Mutating a nanobody against EcfA2

The target is the energy-coupling factor transporter ATP-binding protein EcfA2 from Lachnospiraceae, or possibly one domain of it: MAMLGEPELLILDEPINGLDPSGIVEFRQLLKRLNEEKKITILLSSHILTELQQLATVYGFLSKGRLLEQITAETLHERCTDSVEITVSDVQQYAVFLEEQLSGEGYKVLSDGKIRIVNPKQDIEVYSRLAAEHGIFIRELTRKQASLEAYYMNLKKGGIRDVKLYKK

The starting nanobody is: QVQLQESGGGLVQAGGSLRLSCAASGSVSSSSIWGWYRQAPGKQREFVAISALDISAYAGSVKGRFTISRDNAKNTVYLQMNSLEPEDTAVYYCNVVANGQRYWGQGTQVTVSA

The predicted pose of the binder on its target:
Amino acid sequence: MAMLGEPELLILDEPINGLDPSGIVEFRQLLKRLNEEKKITILLSSHILTELQQLATVYGFLSKGRLLEQITAETLHERCTDSVEITVSDVQQYAVFLEEQLSGEGYKVLSDGKIRIVNPKQDIEVYSRLAAEHGIFIRELTRKQASLEAYYMNLKKGGIRDVKLYKK
Amino acid sequence: QVQLQESGGGLVQAGGSLRLSCAASGSVSSSSIWGWYRQAPGKQREFVAISALDISAYAGSVKGRFTISRDNAKNTVYLQMNSLEPEDTAVYYCNVVANGQRYWGQGTQVTVSA
């Protein structure tokens, strides 16, 4: 019905509320076709964050009428990715053992000598054992589980309303 | 979506030097890990060197002879290989870990004659 005027912009308020899983899938496909084939920019809101994670290309986090943050879907994925963070007595040597023994792991070396293992493929004990077996002391070891809920709670207390999807 | 291109390989006599280069298409952050690996015929690929932020680290077999460095302005990593031995003969692969993903180059052949 919203397409009768052939708009360049479609604004939808809570459009997936009340849909069952199959209806949500079909709705996502419809929005994708409208965006890609008709070049329609789609702006939508939702308080059901997990249902829209595969749809939006840009996220806006709102609180009390203010935009707290606007980020791409790619950036949000990076911030919500599971990780293990380990701080060791010898970061150079630990990195060598990661490359030699756990070469399938993705990781980053942080400015404070900390290593963040991204999307860890092993149980946390494997990373600590790698250090211990080679005489490397662990100063800090933390598992961070990805959660969109945890992310928005850190931005502010209370509810956050997503502003979803537009094509640039 | 990082694409890597190695260069600088070739034939050299034992005791000689070569400098390998690897350029990335696209942006790599300062937290990304640049690395070199090598694979000799019939052997498994092995770690050679990494460079990340302010650290560099080497496999024991090349420590003191090889030096990794990078030029962030050119999105390029280098491997300076000195005092080459026939055992260093291999295909050398550039590697980047960016945003938790590993990207590999196509490799460049280094051959060290006795």

The site consists mainly of a target helix carrying Val91 to Glu100, a loop from Ser103 to Gly106, and a strand from Tyr107 to Ser111. The nanobody's framework residues Tyr37 and Phe47 meet the helix, CDR1 meets the strand, CDR2 spans both, and CDR3 reaches the loop and Glu99. Numbering is sequential along each chain and follows no antibody scheme.

All structures and binding outcomes here are computed predictions, not measurements. Each design is made from and compared with the reference, the best design so far.

1. Ile50Lys, in CDR2, is predicted to be very harmful. The isoleucine rests against Ala95 and Glu99 of the target helix, whereas the lysine variant cannot be placed reliably. Even with a glutamate nearby, burying a charge here probably costs too much.

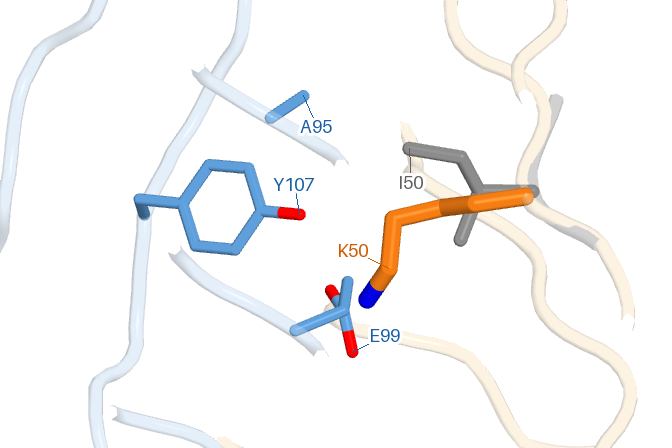
Ile50Lys laid onto the earlier pose near Ala95, Glu99 and Tyr107, with the old side chain gray, the new one orange and target residues blue. In every panel, a dashed line is a polar contact in that particular model; only those that persist from model to model count as bonds in the text.

2. Val97Ala, in CDR3, is predicted to be harmful. Valine lies against target Gly106, and with alanine no convincing complex emerges. Glycine offers no side chain, so the binder may need to supply the bulk that closes the gap.

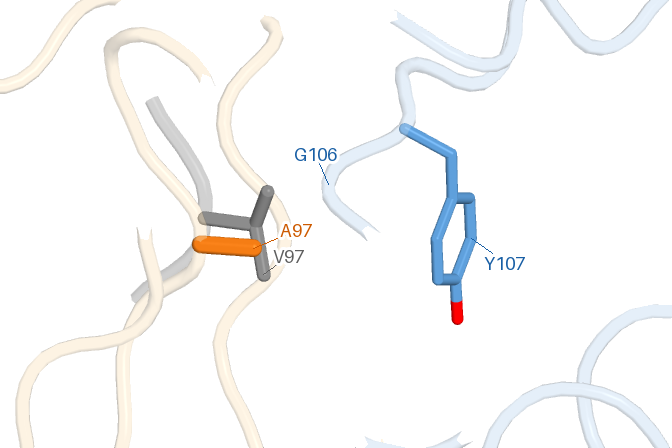
Val97Ala beside target Gly106 and Tyr107.

3. Ile33Val, in CDR1, is predicted to be very helpful and becomes the reference. Isoleucine touches target Tyr107 and Val109, while valine keeps only Tyr107. However, binder Ser31 gains a backbone-to-backbone hydrogen bond with Val109, and binder Val97 now reaches Tyr107. The smaller side chain seems to let CDR1 settle closer to the strand.

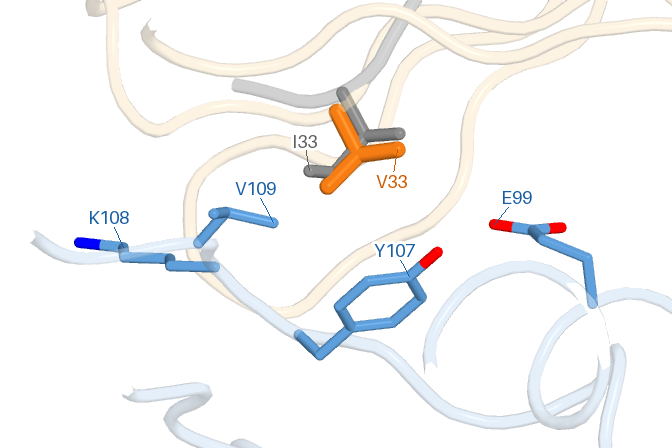
Ile33Val with target Glu99, Tyr107, Lys108 and Val109.

4. For Ser56Gly, in CDR2, the predicted effect is harmful. The backbone hydrogen bond to target Gln92 survives, but binder Ile55 loses target Val91, while binder Ser31 picks up target Lys108. Glycine's flexibility may loosen this stretch of CDR2.

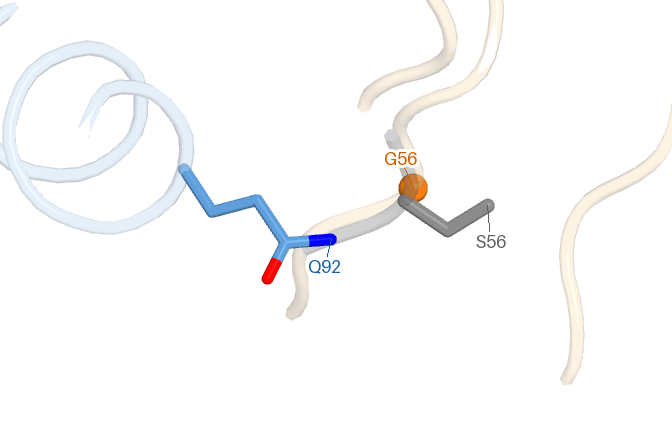
Ser56Gly beside target Gln92.

5. Ile50Leu is predicted to be helpful and is carried forward with Val33. Isoleucine contacts target Ala95 and Glu99, whereas leucine in this model contacts only Ala95. The contacts do not explain the gain, though leucine's different branching may fit the helix better while keeping the position hydrophobic.

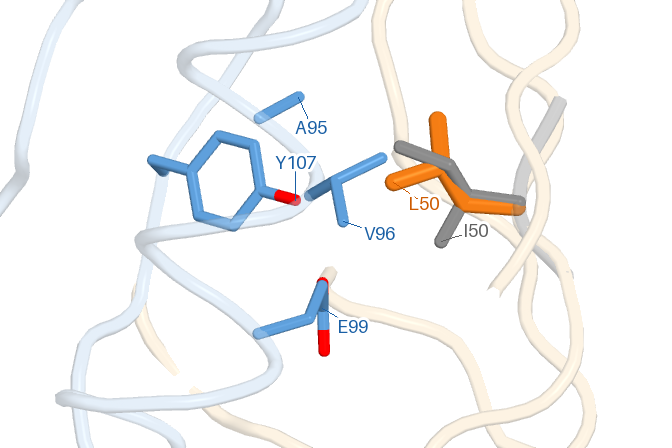
Ile50Leu with target Ala95, Val96, Glu99 and Tyr107.

6. Ser31Ile and Ser32Asp, both in CDR1, are together predicted to be helpful, and both enter the reference. Position 31 gives up its backbone bond to target Val109 and has no lasting contact, and binder Val97 loses target Tyr107. Position 32, previously without a stable partner, now lies against target Lys108 and forms a salt bridge with it. That pairing is a plausible source of the gain, but neither mutation is tested alone.

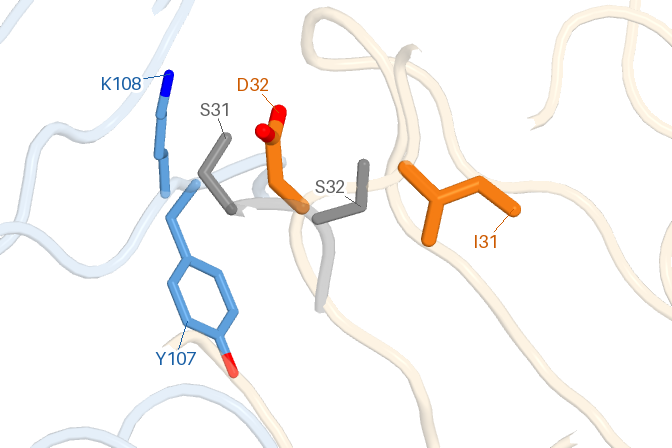
Ser31Ile and Ser32Asp near target Tyr107 and Lys108, with the old binder laid onto the new pose.

7. Combining Ser56Tyr in CDR2 with Arg102Val in CDR3 is predicted to be very harmful, and no reliable binding mode remains. In the reference, the Ser56 backbone bonds to target Gln92, while Arg102 forms a salt bridge with target Glu99 and hydrogen bonds to the backbone of Ser103 and Glu105. Valine cannot replace those arginine interactions, although the bulky tyrosine may share the blame.

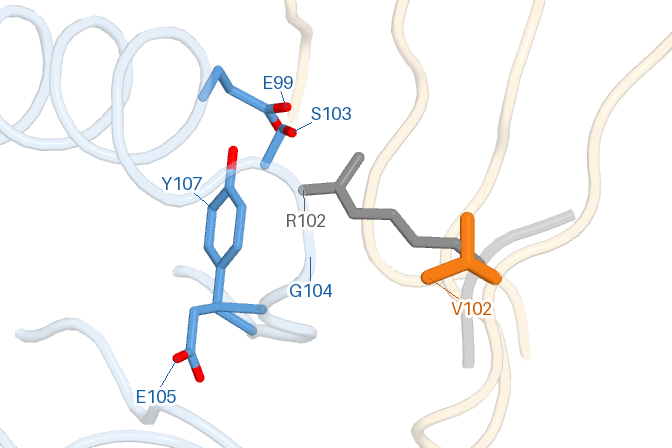
Arg102Val laid onto the earlier pose, with target Glu99, Ser103, Gly104, Glu105 and Tyr107.

8. Asp32Ile is predicted to be very harmful. Isoleucine still touches target Lys108, but the salt bridge is gone, and binder Val97 loses target Gly106. A purely hydrophobic group is probably a poor neighbour for the lysine's charged tip.

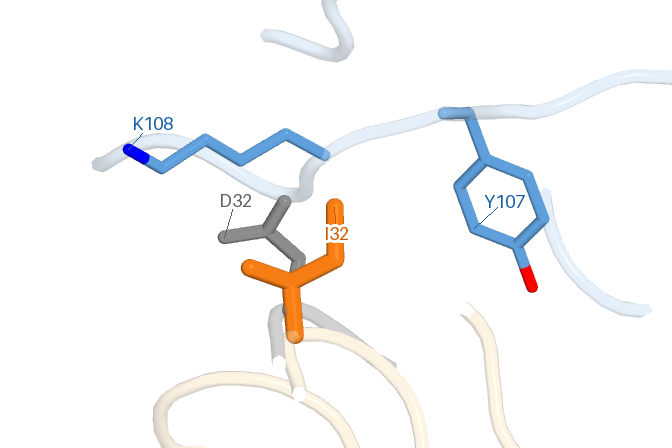
Asp32Ile beside target Tyr107 and Lys108.

9. Leu53Trp in CDR2, paired with Arg102Lys, comes out as harmful in the prediction. Tryptophan keeps leucine's contact with target Val109 but trades Leu110 for Ser111 and Asp112. Lysine retains the salt bridge to target Glu99 and the bond to the Ser103 backbone, yet loses the Glu105 bond and the packing against Ser103. It may be an incomplete substitute for arginine's broad guanidinium group, but the two effects cannot be separated.

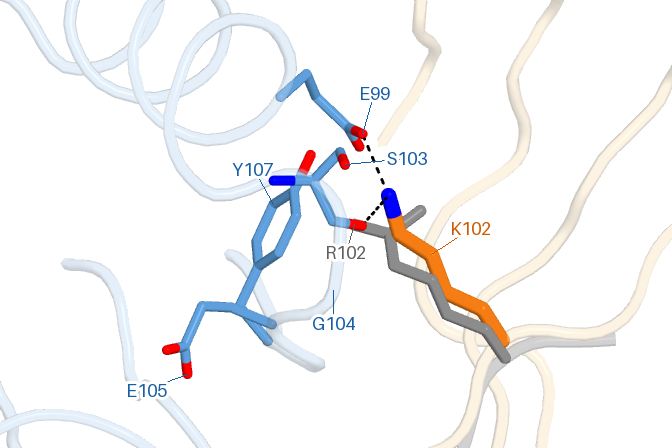
Arg102Lys with target Glu99, Ser103, Gly104, Glu105 and Tyr107.

10. Val97Leu is predicted to be harmless but no improvement, so valine stays. Leucine keeps target Gly106 and adds Tyr107, while binder Arg102 loses its bond to the target's Glu105 backbone. There appears to be room for the larger side chain, with gain and loss perhaps cancelling.

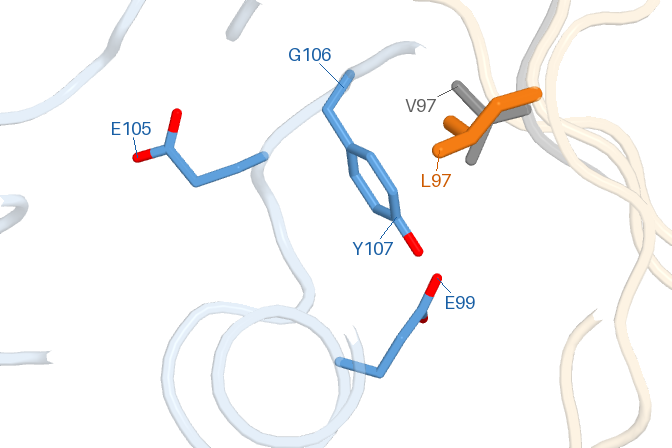
Val97Leu with target Glu99, Glu105, Gly106 and Tyr107.

11. With Ser56Ala, the predicted effect is neutral, and the reference keeps serine. The hydrogen bond to target Gln92 comes from the backbone and persists. Since alanine is tolerated and glycine is not, having a side chain seems to matter more than having a hydroxyl.

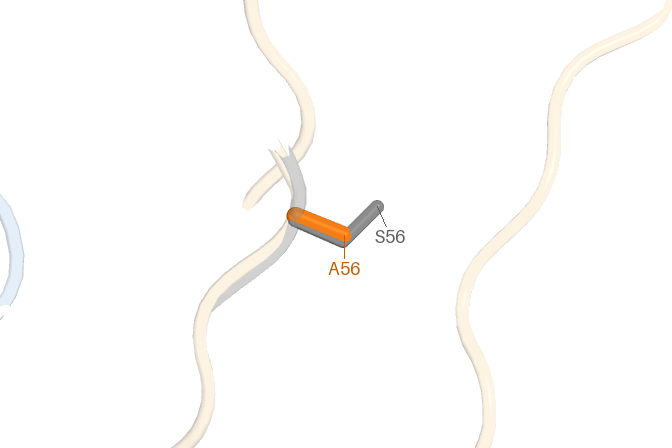
Ser56Ala, with no target residue close enough to be drawn.

12. Arg102His is predicted to be very harmful. Arginine links target Glu99 to the backbone of Ser103 and Glu105, whereas the histidine variant finds no dependable placement. Histidine is shorter and mostly uncharged, so it probably cannot bridge helix and loop. This single mutation points directly to the importance of position 102.

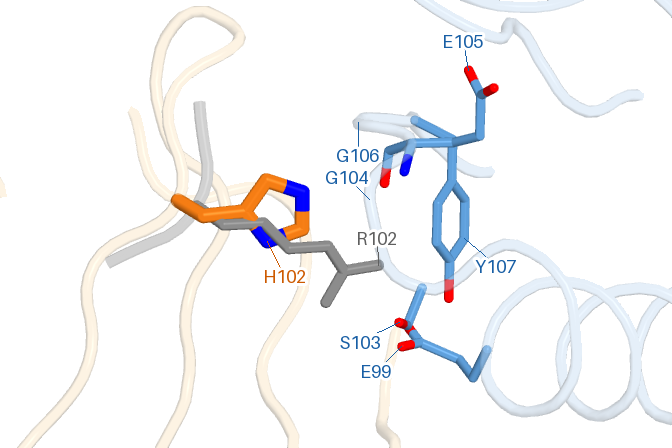
Arg102His laid onto the earlier pose, with target Glu99 and Ser103 through Tyr107.

13. Leu50Ala together with Gly100Arg in CDR3 is predicted to be very harmful, leaving the complex poorly defined. In the reference, binder Leu50 sits against target Ala95 and Glu99, and binder Gly100 only grazes target Gly106 and Val118. Alanine could leave a cavity, arginine could crowd the target loop, or both.

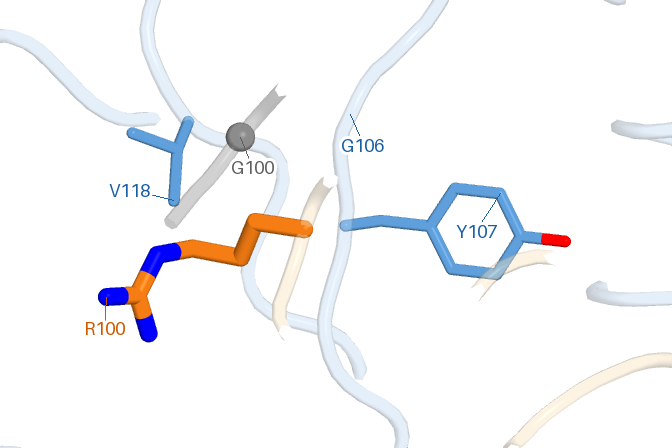
Gly100Arg near target Gly106, Tyr107 and Val118.

14. Asp32Thr is predicted to be harmless, about level with the reference, which retains aspartate. Threonine loses the salt bridge but stays against target Lys108 and adds a hydrogen bond to the Tyr107 backbone. Set beside the isoleucine result, this suggests that the position needs a polar interaction, though not necessarily a charge.

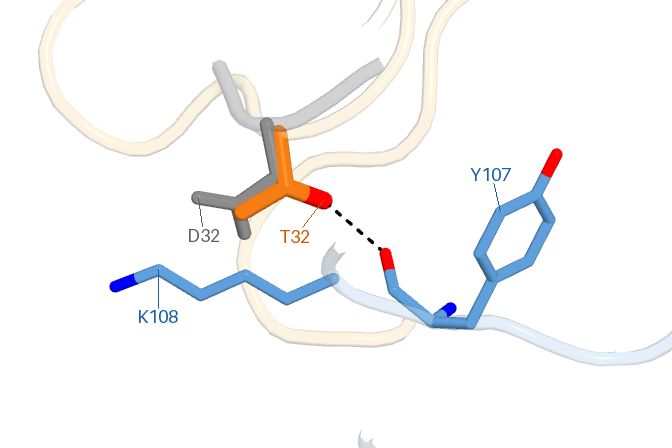
Asp32Thr beside target Tyr107 and Lys108.

15. Leu53Ser is harmless in the prediction, with no clear gain, so leucine remains. Serine keeps the contact with target Val109 and gives up Leu110, which therefore seems to contribute little.

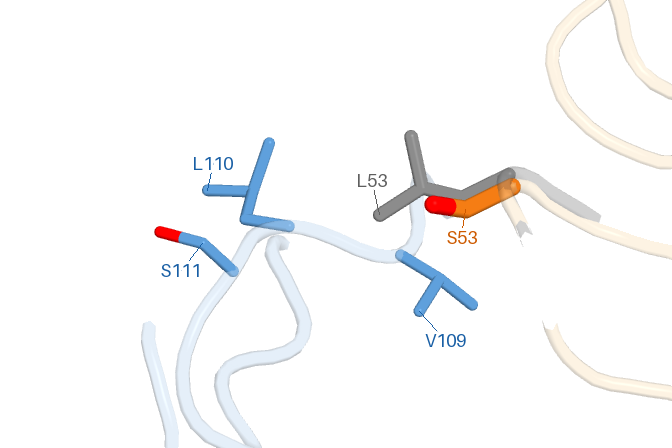
Leu53Ser with target Val109, Leu110 and Ser111.

The best design overall is design 6, carrying Ser31Ile, Ser32Asp, Ile33Val and Ile50Leu. It is predicted to be far better than the start, and its interface is modelled with confidence. Its sequence is: QVQLQESGGGLVQAGGSLRLSCAASGSVSSIDVWGWYRQAPGKQREFVALSALDISAYAGSVKGRFTISRDNAKNTVYLQMNSLEPEDTAVYYCNVVANGQRYWGQGTQVTVSA

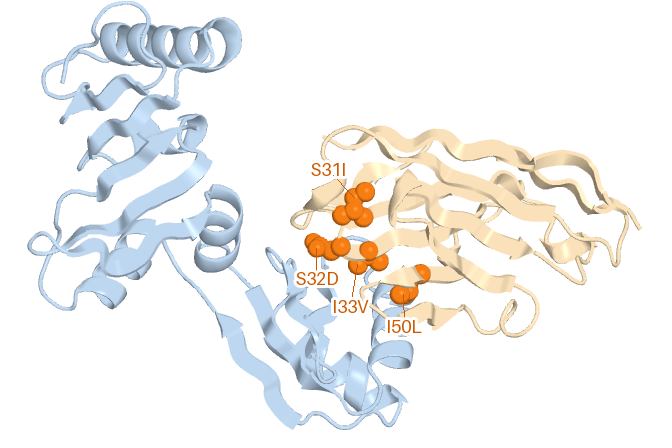
The final complex, with the target pale blue, the binder pale orange and the side chains that differ from the start as orange spheres.

Against this target, the predictions favor a binder that holds helix, loop and strand together. Target Glu99 is central, pairing with binder Arg102, hydrogen bonding with Tyr37, and lying against Phe47 and Leu50. Arginine is the preferred residue at 102, probably because it also grips the loop backbone, and leucine is preferred at 50. Binder Tyr37, Phe47, Ala52, Ile55 and Ala57 all make contacts, but alternatives to them are untested.

Along the strand and loop, the predictions favor valine over isoleucine at binder position 33, a polar aspartate or threonine at 32 beside target Lys108, and valine or leucine at 97. Position 56 accepts serine or alanine, and 53 accepts leucine or serine. They argue against lysine at 50, isoleucine at 32, glycine at 56, alanine at 97 and giving up the arginine at 102.